Student: The surface this binder covers spans strands, helices and loops of a Paenibacillus N-acetyl transferase from pseudaminic acid biosynthesis.

The target sequence is: MELRSAALNDSIFIFNLRNDLDTRKNSFVTDEIPYEEHKNWFEKSLGIKTRKILIAYENKVLVGVVRLDLKSDNEAVISISIDPSLRQKGYANKILCEIESYTTSWNNEIKVLTALIKPSNIASIKLFSKRGYAVVSENKEEIIMCKELRGKYLD

The starting minibinder, 72 residues long, is: MSETERVIDEAAERYYGQSPRLVRIMRELARALVRYEARAARRRGEVLTDEQAIQAAREFLPSTLADPFGNV

Computed backbone of the complex, before any changes:
């Protein structure tokens, strides 16, 4: 499993993941998005210094997309989506393993990763829990899960 | 309240008003971007203008990839 920075040529791949029915159902914003709206957002996002969009791939096959957004000097919000045809193969777990090292190299001040998950998204709750994220807040509309990173010198 | 903060507050409510928690987190992320850009400008010997801060926030806040998804 490898991660690389997203480039302009990744726009269609990310768009198709975003508009997939299961992805939309598990998002806080569930409507389909026109491609032009996605394209404008994506191109601007590549220039946002507090946001990192990564393509996950294995054996030259595009597997998914990961996004990091700085919330503070020490905390980033993580988002992950897997290609619908490649789900249930352990790829999301591999991606979450790789992203912890990537996050430290991208910004070594980040000490906490945070995921915001719908309570109905049981698969994501189980995935993040397996990776050592703990629930720090929950209500009927969202669950917030956090993991403290131990720093690169402990590897 | 600064004009930059008011623009952030209004835009987040416009885009995400159906979810008060999403409004809160998107405001926090937009403010984090503005603080980052202000520090970067200061390191270059510059001051981030209100127009630059507002523009950065306006480019950030419309988000089409709001949520994570993994599947087992």
């Amino acid at each position: 499993m490898e991660l690389r920075s997203a480039a302009l040529n990744d726009s269609i791949f990310i768009f198709n993941l975003r508009n997939d029915l299961d992805t939309r159902k598990n998002s806080f914003v569930t409507d389909e998005i026109p491609y032009e709206e996605h394209k404008n957002w994506f191109e601007k996002s590549l220039g946002i210094k507090t946001r990192k969009i990564l393509i996950a791939y294995e054996n030259k096959v595009l597997v998914g997309v990961v996004r990091l957004d700085l919330k503070s000097d020490n905390e980033a919000v993580i988002s992950i989506s897997i290609d619908p045809s490649l789900r249930q193969k352990g790829y999301a777990n591999k991606i979450l393993c790789e992203i912890e090292s990537y996050t430290t190299s991208w910004n070594n001040e980040i000490k906490v990763l945070t995921a915001l998950i719908k309570p109905s998204n049981i698969a994501s709750i189980k995935l993040f829990s397996k990776r050592g994220y703990a629930v720090v807040s929950e209500n009927k509309e969202e669950i917030i899960m956090c993991k403290e990173l131990r720093g690169k010198y402990l590897d | 309240m600064s004009e930059t903060e008011r623009v952030i507050d209004e835009a987040a409510e416009r885009y995400y008003g159906q979810s008060p928690r999403l409004v809160r987190i998107m405001r926090e992320l937009a403010r984090a971007l503005v603080r980052y850009e202000a520090r970067a400008a200061r390191r270059r010997g510059e001051v981030l203008t209100d127009e630059q801060a507002i523009q950065a926030a306006r480019e950030f806040l419309p988000s089409t990839l709001a949520d994570p998804f993994g599947n087992v």

How are its variants judged?

Tutor: All structures and outcomes here are computed, with no experimental measurement. Each variant is compared with the working design, the best so far, and only improvements are carried forward.

Student: Ile25, in the binder's second helix, rests against target Lys71 and Leu116. What is the impact of Ile25→Val?

Tutor: Predicted binding strength is about the same. Valine only grazes Leu116, while binder Ala66 gains a backbone hydrogen bond to target Arg67. Isoleucine's extra carbon seems dispensable.

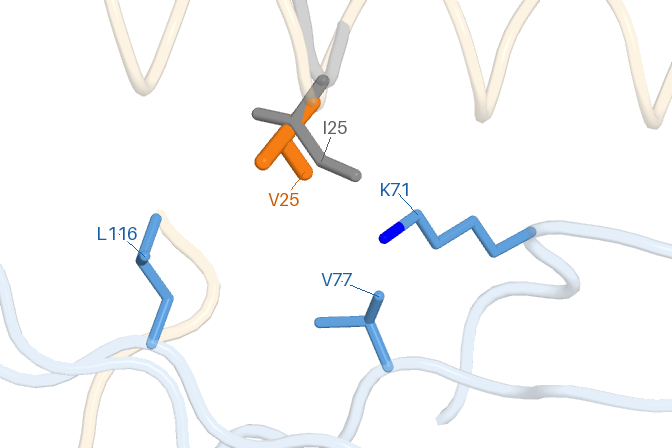
Ile25→Val near target Lys71 and Leu116, with the old side chain gray, the new one orange and target residues blue. Each close-up shows one of several predicted models, with close polar atoms joined by dashes; the description keeps to bonds found in a majority of the models.

Student: Arg21, on that helix, touches target Asn139 and forms a salt bridge with Glu142. How does Arg21→Thr change binding?

Tutor: It greatly boosts predicted binding and enters the working design. Threonine gives up the salt bridge but lies against target Phe28 and Glu142. A compact side chain may fit better beside the aromatic ring.

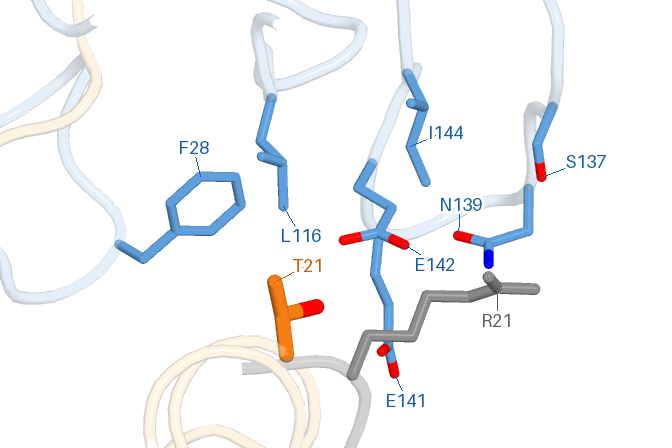
Arg21→Thr with target Phe28, Asn139 and Glu142.

Student: Binder loop residue Thr64 just brushes target Trp41. What is expected of Thr64→Gln?

Tutor: Binding is likely much impaired, and the binder cannot be placed reliably. So faint a contact doesn't explain this; perhaps threonine's branching helps shape the loop.

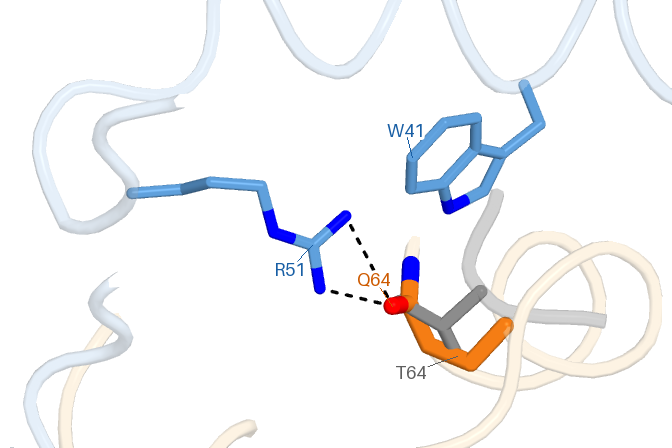
Thr64→Gln with target Trp41 and Arg51.

Student: Back at Ile25, beside target Lys71 and Leu116, does Ile25→Arg enhance affinity?

Tutor: No, predicted affinity is sharply diminished, with no dependable binding arrangement. Since valine is tolerated, the trouble may be a long, positive side chain next to Lys71.

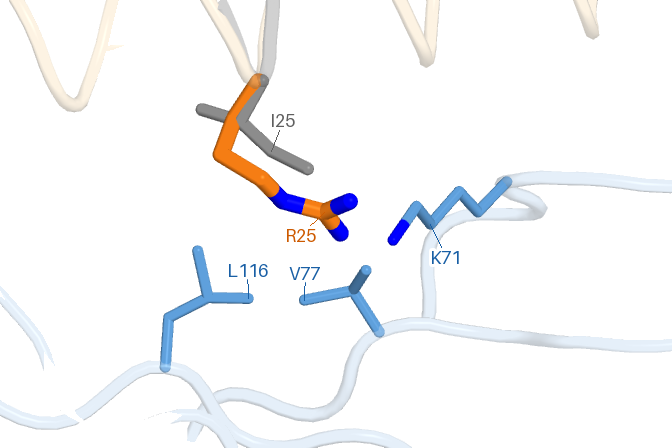
Ile25→Arg overlaid on the earlier design's pose, with target Lys71, Val77 and Leu116.

Student: Ala32, further along the helix, touches target Lys71. What does Ala32→Val do?

Tutor: Modelled binding strength decreases. Valine also reaches target Leu70, but binder Arg35 loses its hydrogen bond to the Lys71 backbone. The added bulk may nudge the helix away.

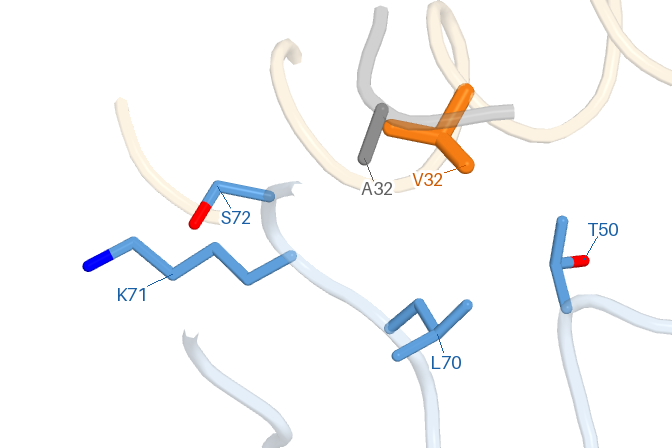
Ala32→Val with target Leu70 and Lys71.

Student: The helix's Arg24 pairs with target Glu142 but lies near the like charge of target Lys71. How does Arg24→Lys change things?

Tutor: It leaves predicted binding about as is. Lysine finds no lasting partner and binder Arg35 loses its hydrogen bond, while binder Thr21 gains one to Glu142, which may compensate.

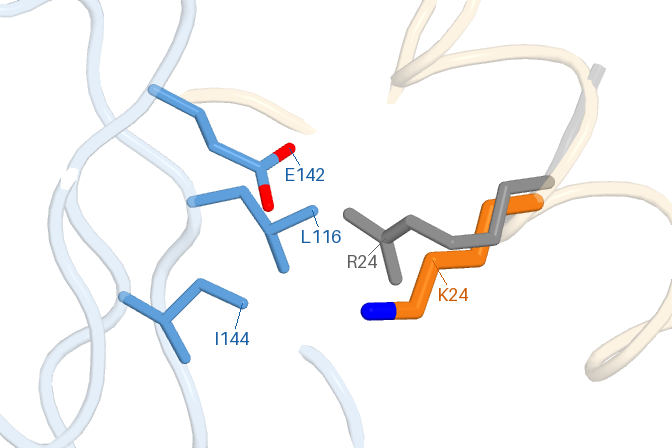
Arg24→Lys with target Leu116, Glu142 and Ile144.

Student: In the binder's loop, Pro68 hydrogen-bonds through its backbone to target Ser79. What should I expect from Pro68→Tyr?

Tutor: Predicted binding improves, so the working design takes this mutation. Tyrosine meets target Trp41, Val65, Arg67 and Ser81, and binder Asn71 also reaches Ser81. The ring probably fills space that proline leaves empty.

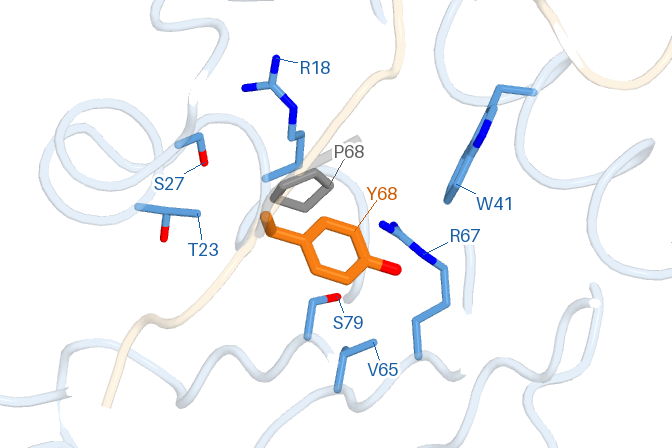
Pro68→Tyr with target Trp41, Val65, Arg67 and Ser79.

Student: Leu33, in the second helix, leans on target Ile48 and Thr50. Does Leu33→Ala raise affinity?

Tutor: No, computed affinity is comparable. Alanine scarcely reaches Thr50, but binder Gln18 and Leu65 now touch target Val29, possibly offsetting the loss.

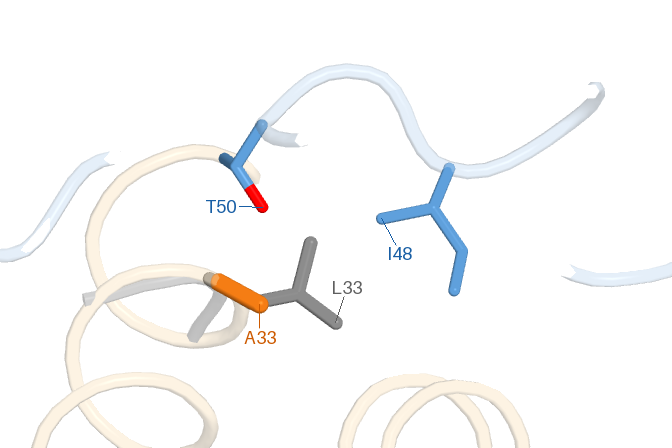
Leu33→Ala with target Ile48 and Thr50.

Student: Phe60, in the third helix, sits against target Ile48 and Arg51. What is the effect of Phe60→Leu?

Tutor: Predicted binding strength is essentially unaffected. Leucine lets go of Arg51 but keeps Ile48, suggesting that a smaller hydrophobic group suffices.

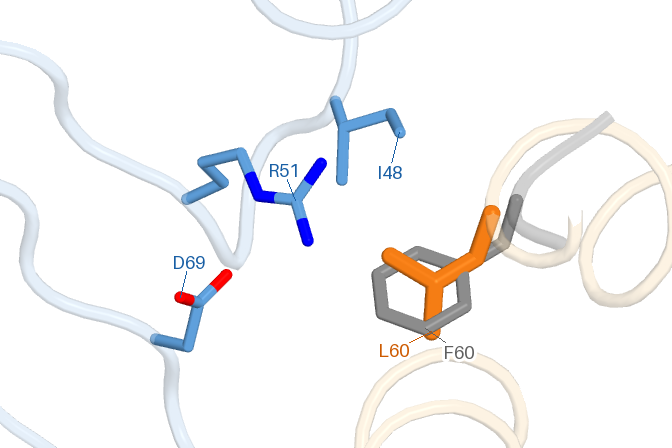
Phe60→Leu with target Ile48 and Arg51.

Student: The backbone of loop residue Gly70 hydrogen-bonds to target Ile80, Asn121 and Ser124. How does Gly70→Tyr alter binding?

Tutor: Modelled binding stays much the same. Only the Ser124 bond survives, and binder Phe69 leaves target Phe28 while binder Tyr68 gains target Val77. These contacts don't readily explain the tolerance.

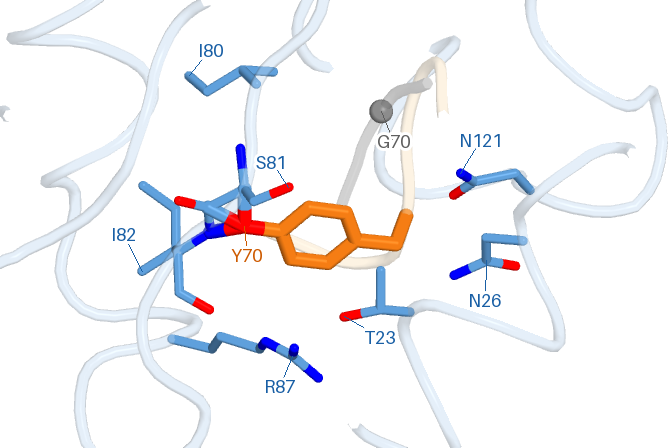
Gly70→Tyr with target Ile80, Ser81 and Asn121.

Student: Leu29, in the second helix, contacts target Asp69 and Lys71. What is the outlook for Leu29→Gln?

Tutor: Binding is expected to be comparable. Glutamine retains Asp69, and binder Ser63 gains a hydrogen bond to target Trp41. The charged patch around position 29 may accept a polar neighbour as readily as leucine.

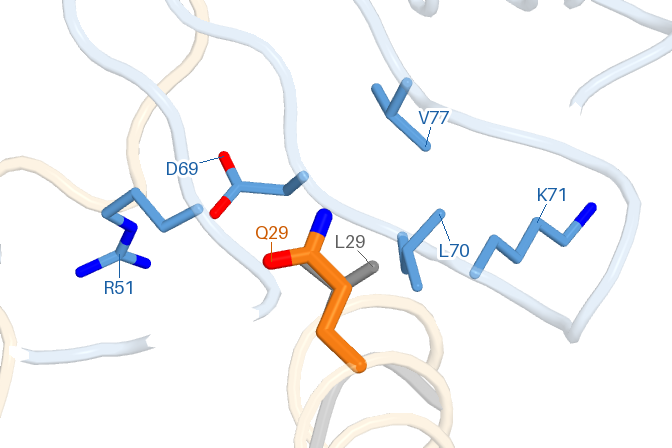
Leu29→Gln with target Asp69 and Lys71.

Student: The binder's C-terminal Val72 nestles among target Ala92, Ala123, Ser124 and Leu127, with a backbone hydrogen bond to Gln88. Does Val72→Thr enhance affinity?

Tutor: No, predicted affinity falls steeply, and the binder's placement becomes uncertain. Threonine has nearly valine's shape, so the likely cost is putting a hydroxyl in a mostly nonpolar pocket.

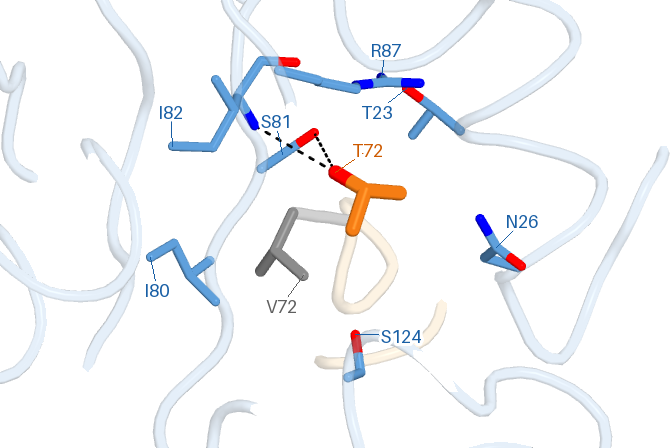
Val72→Thr with target Ile80, Ile82 and Ser124.

Student: In the working design, Thr64 now touches target Glu37. What is the impact of Thr64→Lys?

Tutor: Computed binding strength decreases greatly, and no trustworthy complex emerges, despite the opposite charge nearby. As with glutamine, a long side chain lacking threonine's branch may unsettle the loop.

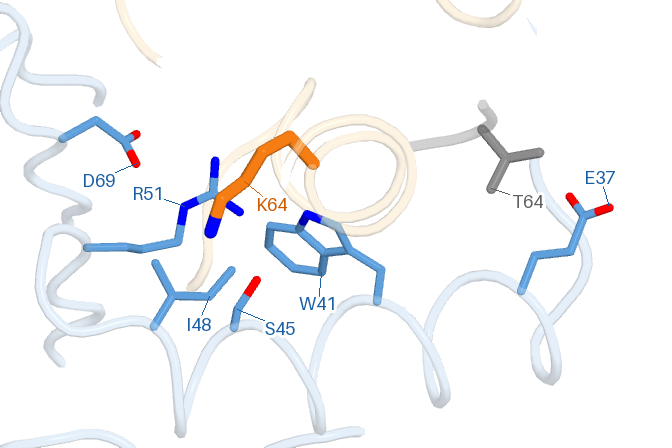
Thr64→Lys overlaid on the earlier design's pose, with target Glu37 and Trp41.

Student: Phe69, in the same loop, lies against target Phe28 and Ser79. How does Phe69→Ser affect binding?

Tutor: It leaves predicted binding roughly unchanged. Serine only skims target Asn26, Ser79 and their surroundings, while binder Thr64 picks up target Ile33. The ring appears not to be essential.

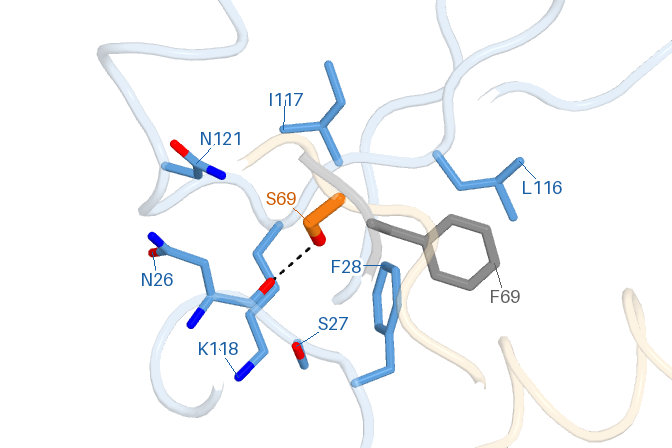
Phe69→Ser with target Asn26, Phe28 and Leu116.

Student: Leu22, in the second helix, meets target Phe28 and Val29. What is expected of Leu22→Ala?

Tutor: The prediction is comparable binding. Alanine hardly reaches either residue, but binder Ser19 now touches Phe28, perhaps making up the difference.

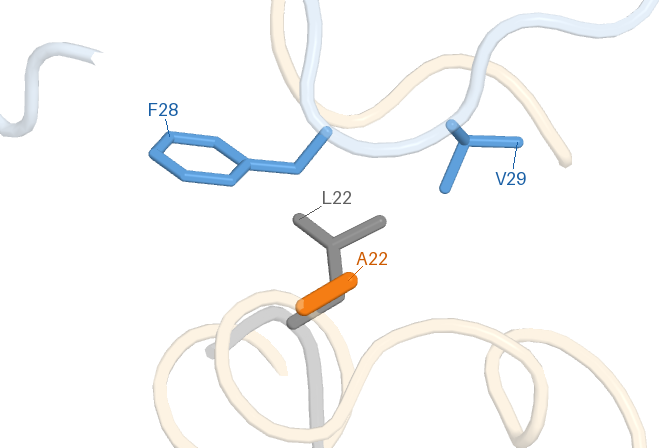
Leu22→Ala with target Phe28 and Val29.

Student: With leucine still against those target residues, does Leu22→Trp give higher affinity?

Tutor: No, modelled affinity is diminished, although tryptophan keeps both contacts. Binder Thr64 loses target Glu37, but that happens with alanine too, so crowding is the likelier cause.

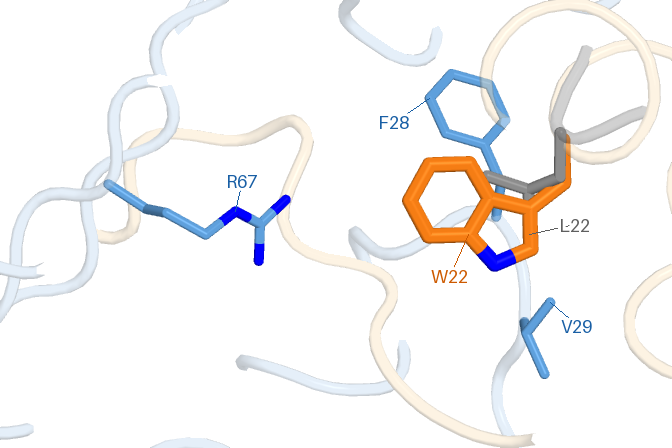
Leu22→Trp with target Phe28, Val29 and Arg67.

Student: Loop residue Leu65 rests on target Trp41. What does Leu65→Ala do?

Tutor: Predicted binding strength increases, and the mutation joins the working design. Alanine still touches Trp41. Binder Ser63 takes over from Thr64 at target Glu37, forming a hydrogen bond, and binder Gln18 reaches target Val29, though binder Asn71 loses its bond to target Asn26. The smaller side chain may let the loop settle better.

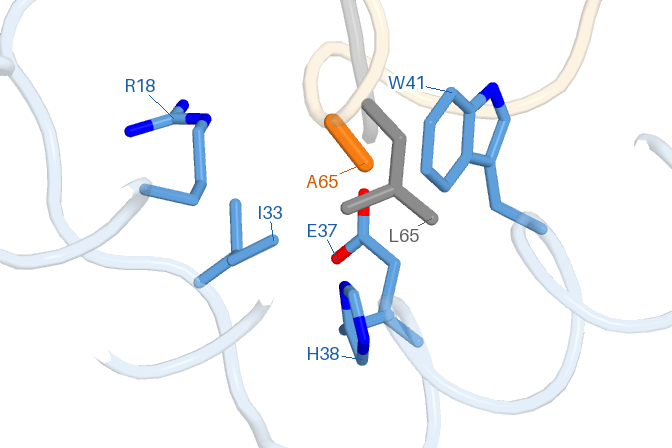
Leu65→Ala with target Arg18, Glu37 and Trp41.

Student: Binder Arg24 still forms its salt bridge with target Glu142. How does Arg24→Asp change binding?

Tutor: It severely erodes predicted binding. Aspartate holds no stable contact, binder Gln18 and Leu22 lose target Val29, and binder Ser63 loses its bond to target Glu37. Lysine drops the salt bridge without such a penalty, which suggests repulsion between aspartate and Glu142.

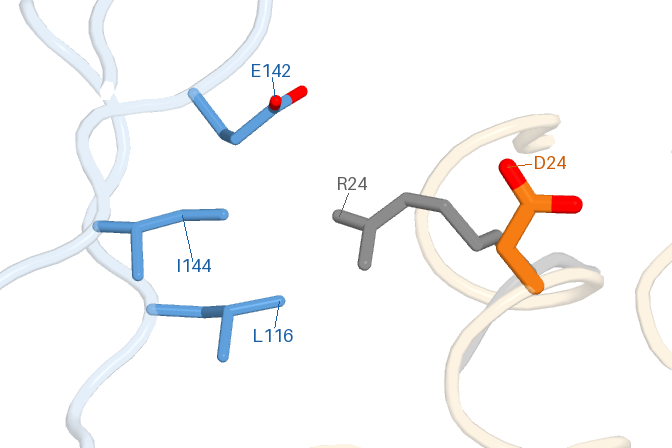
Arg24→Asp with target Leu116, Glu142 and Ile144.

Student: Loop residue Ser63 hydrogen-bonds to target Glu37 and touches Trp41. What should I expect from Ser63→Pro?

Tutor: Binding is expected to be comparable. Proline only brushes Glu37, and binder Thr64 loses its hydrogen bonds to target Arg18. A new salt bridge from binder Asp67 to target Arg67 may balance that.

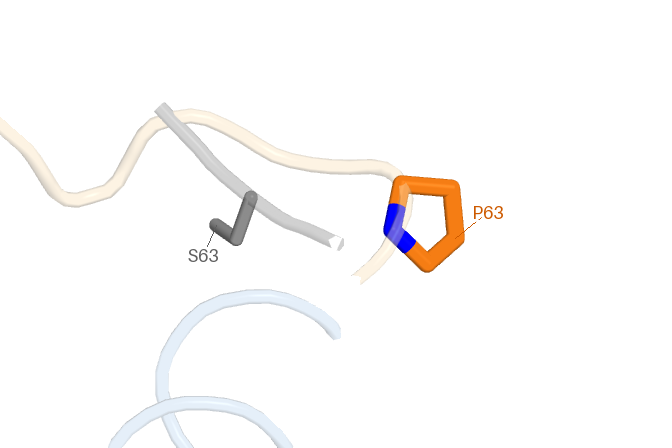
Ser63→Pro, with the old binder overlaid on the new pose.

Student: Which design is best overall?

Tutor: The one carrying Arg21→Thr, Pro68→Tyr and Leu65→Ala. It ranks far above the start, with a confidently predicted interface.

Its sequence is: MSETERVIDEAAERYYGQSPTLVRIMRELARALVRYEARAARRRGEVLTDEQAIQAAREFLPSTAADYFGNV

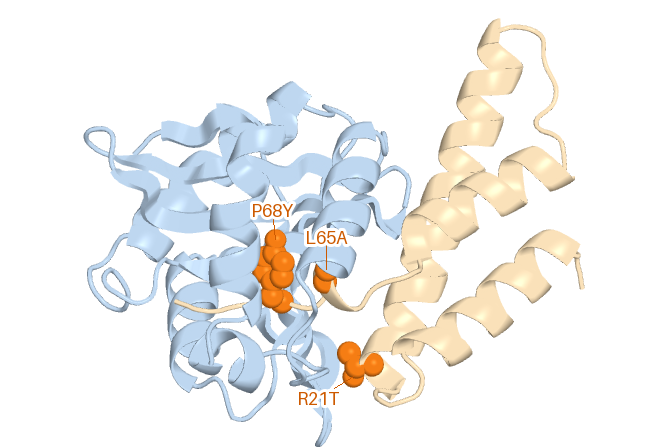
The whole final complex, with the target pale blue, the binder pale orange and side chains that differ from the start as orange spheres.

Student: So what does this target want from a binder?

Tutor: The predictions favor a helix running past target Phe28, Glu142 and Lys71, and a loop reaching from target Trp41 to the pocket by Leu127. On the binder's helix, they favor compact threonine at 21, a modest hydrophobic residue at 25, alanine at 32 and a positive side chain at 24. In its loop, they favor threonine at 64, small alanine at 65, aromatic tyrosine at 68 and nonpolar valine at 72. Binder positions 29, 33, 60, 63, 69 and 70 each tolerate the substitution tried, so a visible contact need not be a critical one.

The predictions argue against extra bulk at 22 or 32, negative charge at 24, arginine at 25, long polar side chains at 64 and a hydroxyl at 72.